The target was a Post-SET domain-containing protein from Actinomycetota.

Target sequence: MNREERIGMNEAVFRDVNERIQDVASAFDLTKEPLDLICECGDASCVERISLTRDEYERVRAESHLFAVASGHVAPDVEEVVETRSGYDVVRKFKGAPAEIAQKTDPRSGS

Starting antibody Fv, with heavy (HC) and light (LC) chains each numbered sequentially: VH: QVQLQQSGPELEKPGASVKISCKASGYTFLISWMNWVKQSHGKSLEWIGLIYPYNGTTSYNQKFRGKATLTVDKSSSTAYMDLLSLTSEDSAVYFCARLEASRDYFDYWGSGTPVTVSS VL: DIELTQSPAIMSASPGEKVTMTCSASSSVNYVHWYQQKSGTSPKRWIYDTSNLASGVPGRFSGSGSGNSYSLTISSVEAEDDATYYCQQSSSSVFTFGSGTKVEIK

Predicted starting complex, target first:
Amino acid sequence: MNREERIGMNEAVFRDVNERIQDVASAFDLTKEPLDLICECGDASCVERISLTRDEYERVRAESHLFAVASGHVAPDVEEVVETRSGYDVVRKFKGAPAEIAQKTDPRSGS
Amino acid sequence: QVQLQQSGPELEKPGASVKISCKASGYTFLISWMNWVKQSHGKSLEWIGLIYPYNGTTSYNQKFRGKATLTVDKSSSTAYMDLLSLTSEDSAVYFCARLEASRDYFDYWGSGTPVTVSS
Amino acid sequence: DIELTQSPAIMSASPGEKVTMTCSASSSVNYVHWYQQKSGTSPKRWIYDTSNLASGVPGRFSGSGSGNSYSLTISSVEAEDDATYYCQQSSSSVFTFGSGTKVEIK
């Protein structure tokens, strides 16, 4: 397993956590406020939080290859910034192993 | 305060198996790749393989396929390595080591577990 | 597998001397990492990504190189530098280590 695959596995875990945060917010009818999410950069030591509206979050989840990271947390060897927002960036995984891991681990596409 | 506590020395006979442990603390165990490294006679270091504790995904150095099996217990934050069908060539000190994800180096190491296989 | 050859295997130095050790790769690698190991202890992170000192590593240490050839330099050795130094590569899916350079301080 190479470095790109290992980074992808970490980012997928952080995406799973944010999906659960969104599910809880929906279950308690708290989705009118921006979601208080975690940075999806995949760095095990990252403690950054990001704030997305429901609509912003759903746009990121609409594509398996998109992730939301704290500003400047892009990993430029595996992904590119496609949108810059206040407090977070939207990144897209490069084609190849990064994109394949992101797609294989996407909870919305396989379930 | 990252700590990797390994189980104590093992003395075994050829053909036996041994299971050594590495208990992690001070960091997020589930999302950090745990590695195992063999050091023979206080010199050469050989990477055995790694495991992702979140889902148990493993990758092995081909030299150690069939010799080593890596597992984790998520509830106790403990990684294990089983060494099978021991020979005298398996006598070494075995380290667990955490992989630093962004640079792929081993940033924290366990204390080492000596394994001696006597004929 | 990418083989790493370290040279010299053993060296002696007096306090204040400059020492340089090398790590040669059998195939080009993107970077190497270095570990310090004192007798009877575990390896410690020392230099990562060729030239970055790990936290707590004294400024007298430096790393350099590219491609197939890398080095670790101690500008003015001290008694506490008595150890074995290992290089490591992670450019392939199989991580490999050099055979080590033992530095003995008189």

All structures and outcomes described here were predicted by computation rather than measured.

## Trial 1: HC positions 52, 57 and 59

HC Tyr52Trp, Thr57Trp and Ser59Asp were made together in the starting design, and the variant was expected to be a much weaker binder. HC Tyr52 had rested against target Met9, Asn10 and Val13 and hydrogen-bonded to Asn10. HC Thr57 had touched target Met9, and HC Ser59 had bonded to the backbone of target Met1. The variant could not be placed reliably, so crowding of this helix by two tryptophans was only a possible explanation. The starting design remained the current lead.

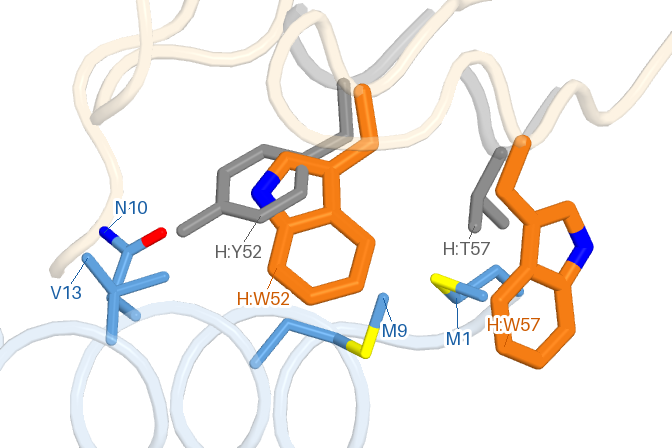
HC Tyr52Trp and Thr57Trp are overlaid on the earlier pose, with old side chains gray, new ones orange, and target Met1, Met9, Asn10 and Val13 blue. Dashes in these pictures mark polar contacts in a single prediction; the description keeps to bonds found in a majority of the models.

## Trial 2: HC positions 52 and 99

Pairing HC Tyr52Arg with Leu99Arg gave a predicted binder far weaker than the current lead. The pair removed both the ring beside target Met9, Asn10 and Val13 and the leucine that lay against target Arg6. No dependable arrangement emerged, but added positive charge would plausibly be unwelcome near target Arg3 and Arg6.

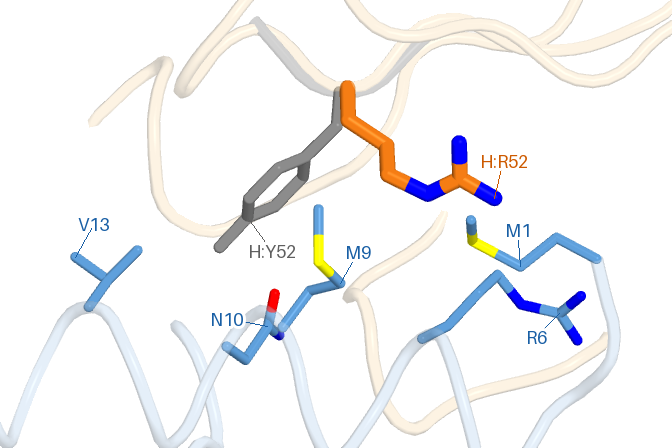
HC Tyr52Arg is overlaid on the earlier pose, with target Met1, Arg6, Met9, Asn10 and Val13.

## Trial 3: HC position 32, LC positions 31 and 95

With HC Ser32Ala, LC Tyr31Val and LC Phe95Ser, the Fv was expected to be a weaker binder. HC Ser32 had only grazed target Ala44, as LC Tyr31 had target Arg3, while LC Phe95 had leaned on target Arg6. All three side chains shrank, but the new complex was too uncertain to show which loss mattered.

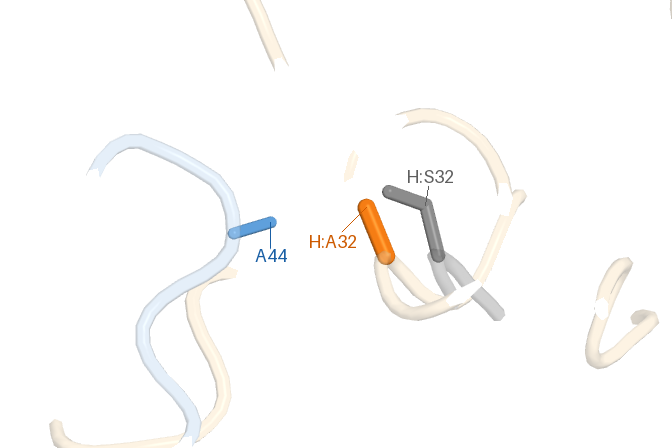
HC Ser32Ala is shown beside target Ala44.

## Trial 4: HC positions 99 and 102

HC Leu99Tyr and Ser102Ala together were predicted to make a much weaker binder. HC Leu99 had contacted target Arg6, and HC Ser102 had bonded to target Arg3 through its backbone, which alanine could in principle also do. Suspicion therefore fell on the bulky ring at 99, although there was no trustworthy model to confirm it.

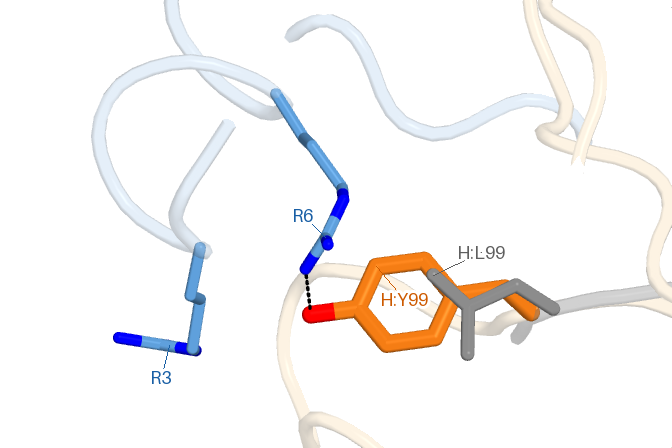
HC Leu99Tyr is shown with target Arg3 and Arg6.

## Trial 5: HC position 100, LC positions 31 and 95

The combination of HC Glu100Gln, LC Tyr31Glu and LC Phe95Tyr was expected to bind far more weakly. Of the original residues, only LC Phe95 had a substantial contact, with target Arg6. LC Tyr31 had brushed target Arg3, and HC Glu100 had no lasting partner. The variant's position was unresolved, and these sparse contacts did not explain so large a decline.

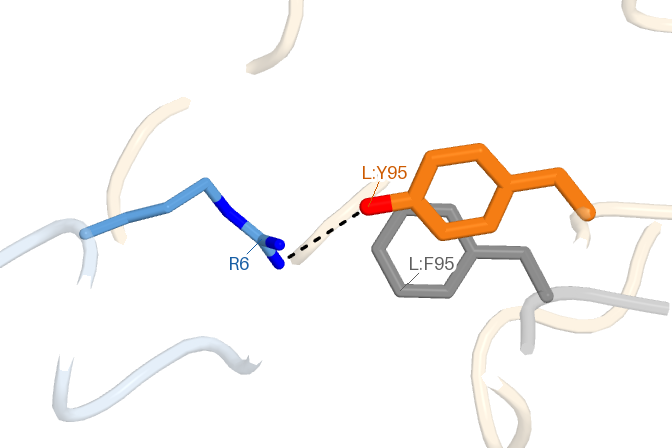
LC Phe95Tyr appears next to target Arg6.

## Trial 6: HC position 99

The single replacement HC Leu99Asn was expected to give a much stronger binder. Leucine had pressed against target Arg6, whereas asparagine scarcely reached it, and LC Phe95 lost its contact with that arginine too. In exchange, HC Ala101 gained a backbone hydrogen bond to target Arg6 and settled against Arg6 and Ile7.

The smaller, polar residue probably allowed the CDR-H3 loop to fit more closely against the helix. This reading agreed with the declines in trials that included the larger arginine or tyrosine here, and it illustrated how giving up one contact can improve those of a neighbour. The variant became the current lead.

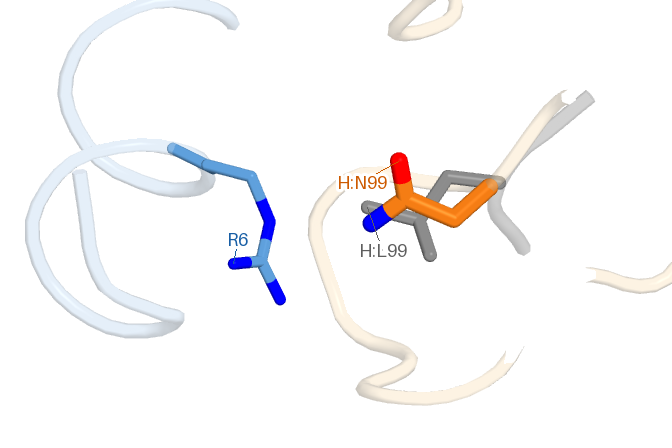
HC Leu99Asn is shown beside target Arg6.

## Trial 7: HC position 103

HC Arg103Leu left predicted binding essentially unchanged. Arginine and leucine both hydrogen-bonded to target Arg6 through the main chain, which probably explained why such different side chains were interchangeable. The replacement was not adopted in this trial.

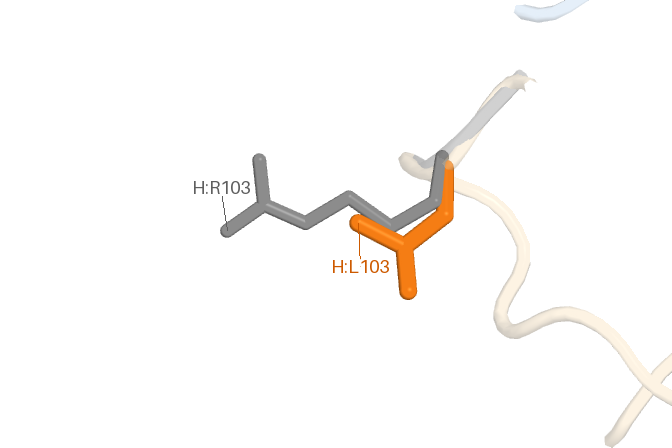
HC Arg103Leu is shown with no target residue close enough to draw.

## Trial 8: LC position 92

The LC Ser92Tyr variant was expected to bind about as well as the current lead, which was retained. Neither residue made a persistent contact with the target. Elsewhere, the bond from HC Ser59 to the backbone of target Met1 disappeared at no evident cost.

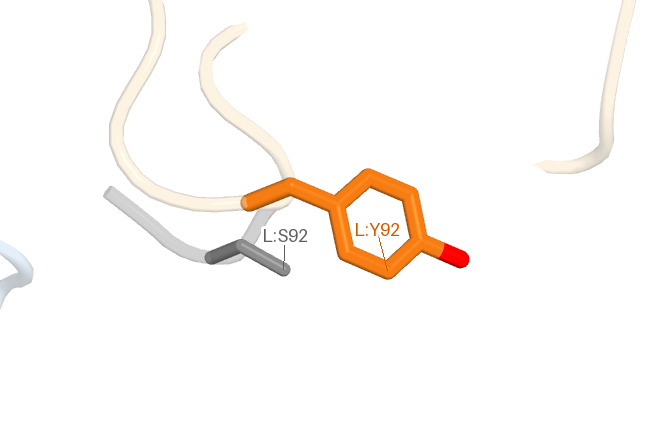
LC Ser92Tyr appears without target residues, none being within drawing range.

## Trial 9: HC positions 102 and 103

Combining HC Ser102Tyr with Arg103Leu made no appreciable difference to expected binding. HC Tyr102 kept serine's backbone bond to target Arg3 and its contact with Ile7. It also reached target Gly42, Asp43 and Ala75 and bonded to the backbone of Cys41, while HC Leu103 preserved the bond to target Arg6. There was evidently room for a ring, but the contacts did not explain why it brought no gain. The current lead stood.

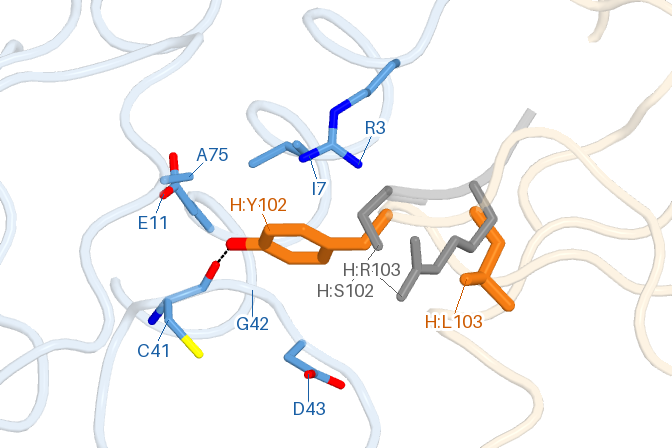
HC Ser102Tyr and Arg103Leu are shown with target Arg3, Ile7, Glu11, Cys41, Gly42, Asp43 and Ala75.

## Trial 10: HC positions 28 and 102

HC Thr28Leu with Ser102Gln was expected to produce a much weaker binder. HC position 28 skimmed target Ala44 both before and after. HC Gln102 held the backbone bond to target Arg3 but lost the contact with Ile7. HC Ala101 also lost its bond and packing with target Arg6, which again met LC Phe95, and HC Trp33 lost its bond to target Asn10. This resembled a partial reversal of trial 6, perhaps caused by glutamine, although neither replacement was tested alone.

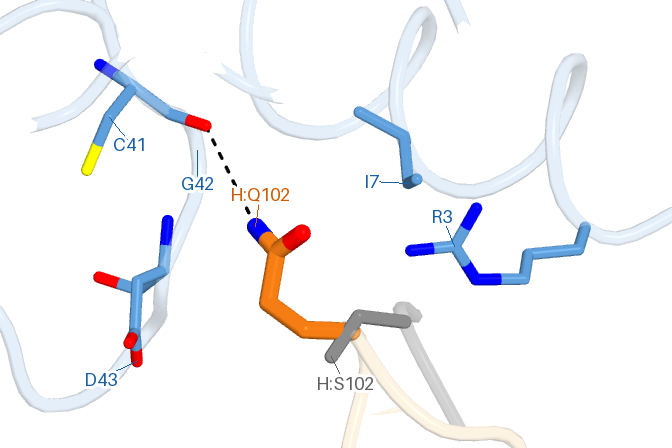
HC Ser102Gln is shown among target Arg3, Ile7, Cys41, Gly42 and Asp43.

## Trial 11: HC positions 54 and 100

After HC Tyr54Asp and Glu100Pro, predicted binding was far weaker. HC Tyr54 had covered target Val13, and HC Glu100 had lightly touched target Arg6 and Ala44. Without a credible model of the variant, two explanations remained open: aspartate is a poor partner for a nonpolar valine, and proline may have distorted the CDR-H3 backbone.

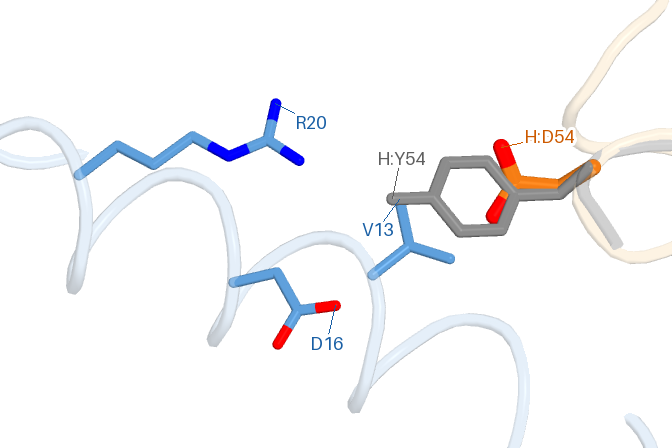
HC Tyr54Asp is overlaid on the earlier pose, with target Val13, Asp16 and Arg20.

## Trial 12: HC positions 52 and 101

The variant carrying HC Tyr52Phe and Ala101Asp was expected to be a much weaker binder. HC Tyr52 had hydrogen-bonded to target Asn10, and phenylalanine lacks its hydroxyl. HC Ala101 had fitted among target Arg6, Ile7 and Asn10, where a larger, charged group might be hard to bury. Either could have contributed, but the new contacts could not be established.

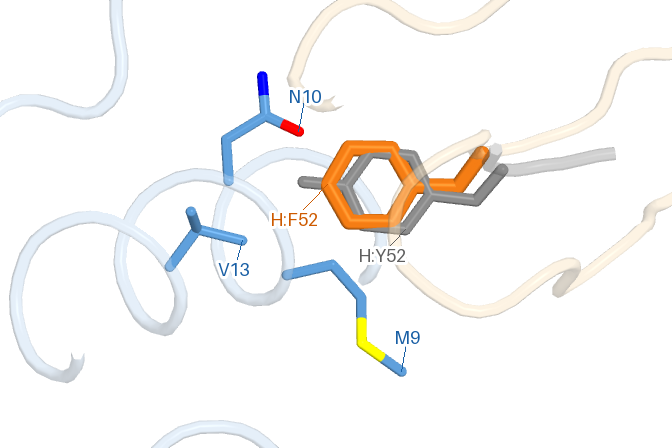
HC Tyr52Phe is shown with target Met9, Asn10 and Val13.

## Trial 13: HC positions 54 and 101

HC Tyr54Phe and Ala101Gly together weakened predicted binding sharply. Phenylalanine maintained the contact with target Val13. Glycine, however, gave up alanine's interactions with target Arg6, Ile7 and Asn10 and only brushed Asp43, Ala44 and Ser45. HC Arg103 lost its backbone bond to target Arg6 as well. The pattern suggested that the alanine methyl group helped seat the loop on the helix, though an effect of the missing hydroxyl at HC position 54 could not be excluded.

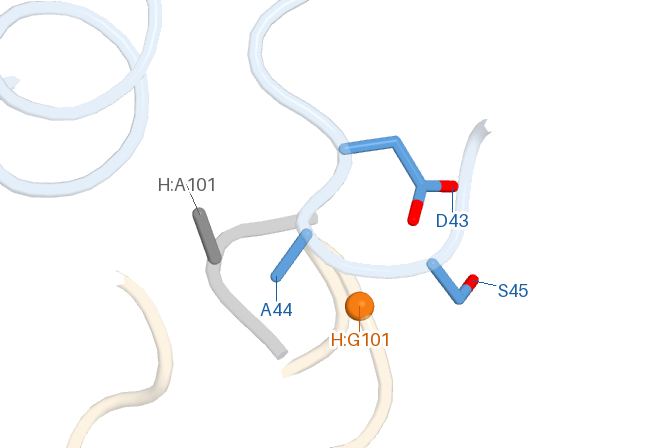
HC Ala101Gly is shown with the old binder overlaid on the new pose, near target Asp43, Ala44 and Ser45.

## Trial 14: HC positions 32 and 100, LC position 92

HC Ser32Tyr, HC Glu100Gly and LC Ser92Asp were expected to yield a weaker binder. HC Tyr32 turned a glancing contact with target Ala44 into packing and a bond to its backbone, while HC Gly100 and LC Asp92 had no stable partners. Elsewhere, HC Ile31 lost its bond to target Asn10 and contact with Val13, HC Ala101 lost its bond to target Arg6, and LC Phe95 returned to that arginine. HC Arg103 also approached the similarly charged target Arg3. Glycine may have loosened the loop enough to outweigh the local gain.

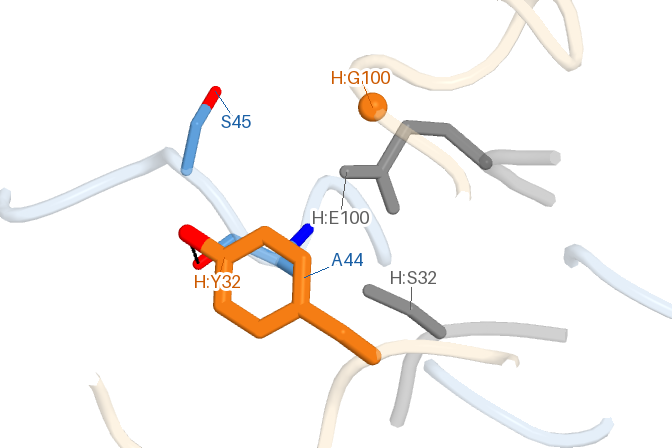
HC Ser32Tyr and Glu100Gly are shown with target Ala44 and Ser45.

## Trial 15: HC positions 32, 59 and 103

With HC Ser32Tyr, Ser59Asp and Arg103Leu, the Fv was expected to be a stronger binder. HC Tyr32 lay against target Ala44, which serine had hardly reached. HC Asp59 kept the bond to the backbone of target Met1 and added packing there, and HC Leu103 kept the backbone bond to target Arg6.

HC Glu100 now bonded to the backbone of target Ala44 and contacted Asp43 despite their like charges, while HC Ile31 lost contact with target Val13. Closer contact at both Met1 and Ala44 plausibly accounted for the improvement, but no single replacement could be credited. All three joined HC Asn99 in the current lead.

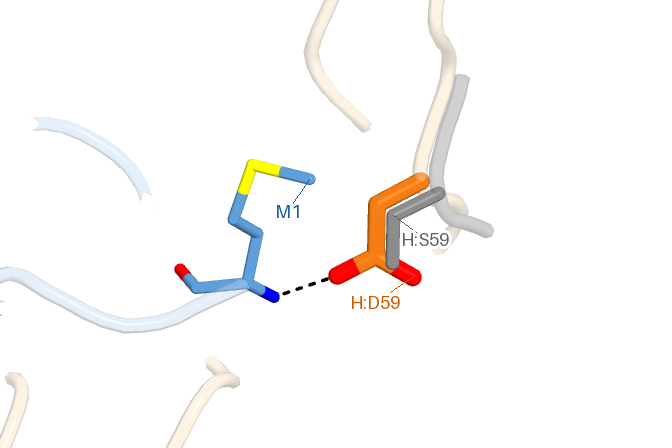
HC Ser59Asp appears beside target Met1.

## Trial 16: HC position 102, LC position 94

Adding HC Ser102Tyr and LC Val94Leu gave a variant predicted to bind more strongly. HC Tyr102 retained serine's bond to target Arg3 and contact with Ile7. It added packing against target Arg3, Cys41, Gly42, Asp43 and Ala75, along with a bond to the Cys41 backbone. Neither residue at LC position 94 engaged the target consistently.

The tyrosine was the likelier contributor, yet similar contacts had brought no gain in trial 9. Its value may have depended on HC Tyr32 and Asp59, or LC Leu94 may have acted indirectly. Both replacements were kept.

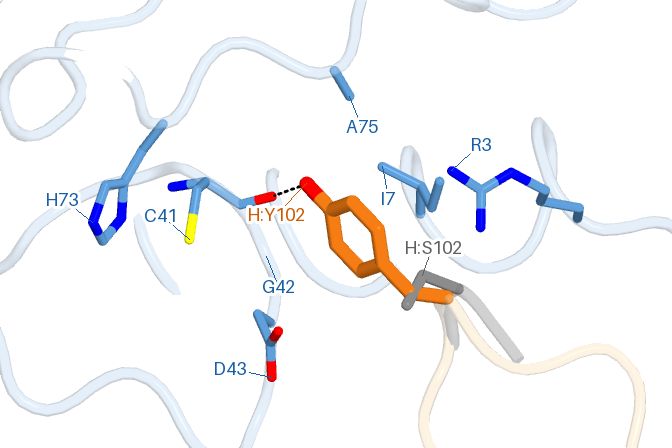
HC Ser102Tyr is shown with target Arg3, Ile7, Cys41, Gly42, Asp43, His73 and Ala75.

## The final design and the target's preferences

The best design came from trial 16 and was expected to be a much stronger binder than the starting Fv, with a confidently modelled interface. It carried HC Ser32Tyr, Ser59Asp, Leu99Asn, Ser102Tyr and Arg103Leu, together with LC Val94Leu.

Final sequence: VH: QVQLQQSGPELEKPGASVKISCKASGYTFLIYWMNWVKQSHGKSLEWIGLIYPYNGTTDYNQKFRGKATLTVDKSSSTAYMDLLSLTSEDSAVYFCARNEAYLDYFDYWGSGTPVTVSS VL: DIELTQSPAIMSASPGEKVTMTCSASSSVNYVHWYQQKSGTSPKRWIYDTSNLASGVPGRFSGSGSGNSYSLTISSVEAEDDATYYCQQSSSSLFTFGSGTKVEIK

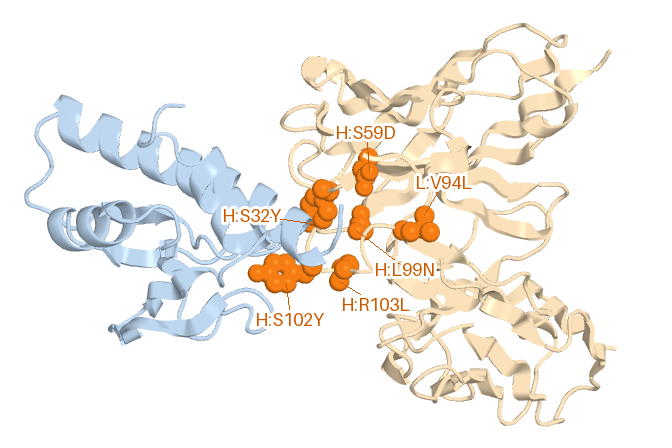
The final complex is shown with the target pale blue, the binder pale orange, and side chains that differ from the start as orange spheres.

The predictions favored a CDR-H3 loop lying close enough to hydrogen-bond to target Arg3 and Arg6 through its backbone. That fit went with a compact, polar asparagine at HC 99, the only replacement shown to help on its own, and an alanine at HC 101. HC Asp104 supplied a salt bridge to target Arg6, while HC 103 accepted arginine or leucine. In the final combination, tyrosines at HC 102 and 32, together with HC Glu100, extended the interface over the target loop from Cys41 to Ala44.

Along the target helix, the favored designs kept aromatic residues able to both pack and hydrogen-bond: HC Trp33 and Tyr52 at target Met9 and Asn10, and HC Tyr54 at target Val13 and Asp16. Nonpolar HC Ile31 covered target Phe14, and HC Leu50, HC Asp59 and LC Ser93 gathered around target Met1.

The predictions disfavored combinations that put arginine or tyrosine at HC 99, proline or glycine at HC 100, or glutamine at HC 102, and those that replaced HC Tyr52, Tyr54 or Ala101, or LC Tyr31 and Phe95. None of these replacements was tested alone, so each remained a caution rather than a rule.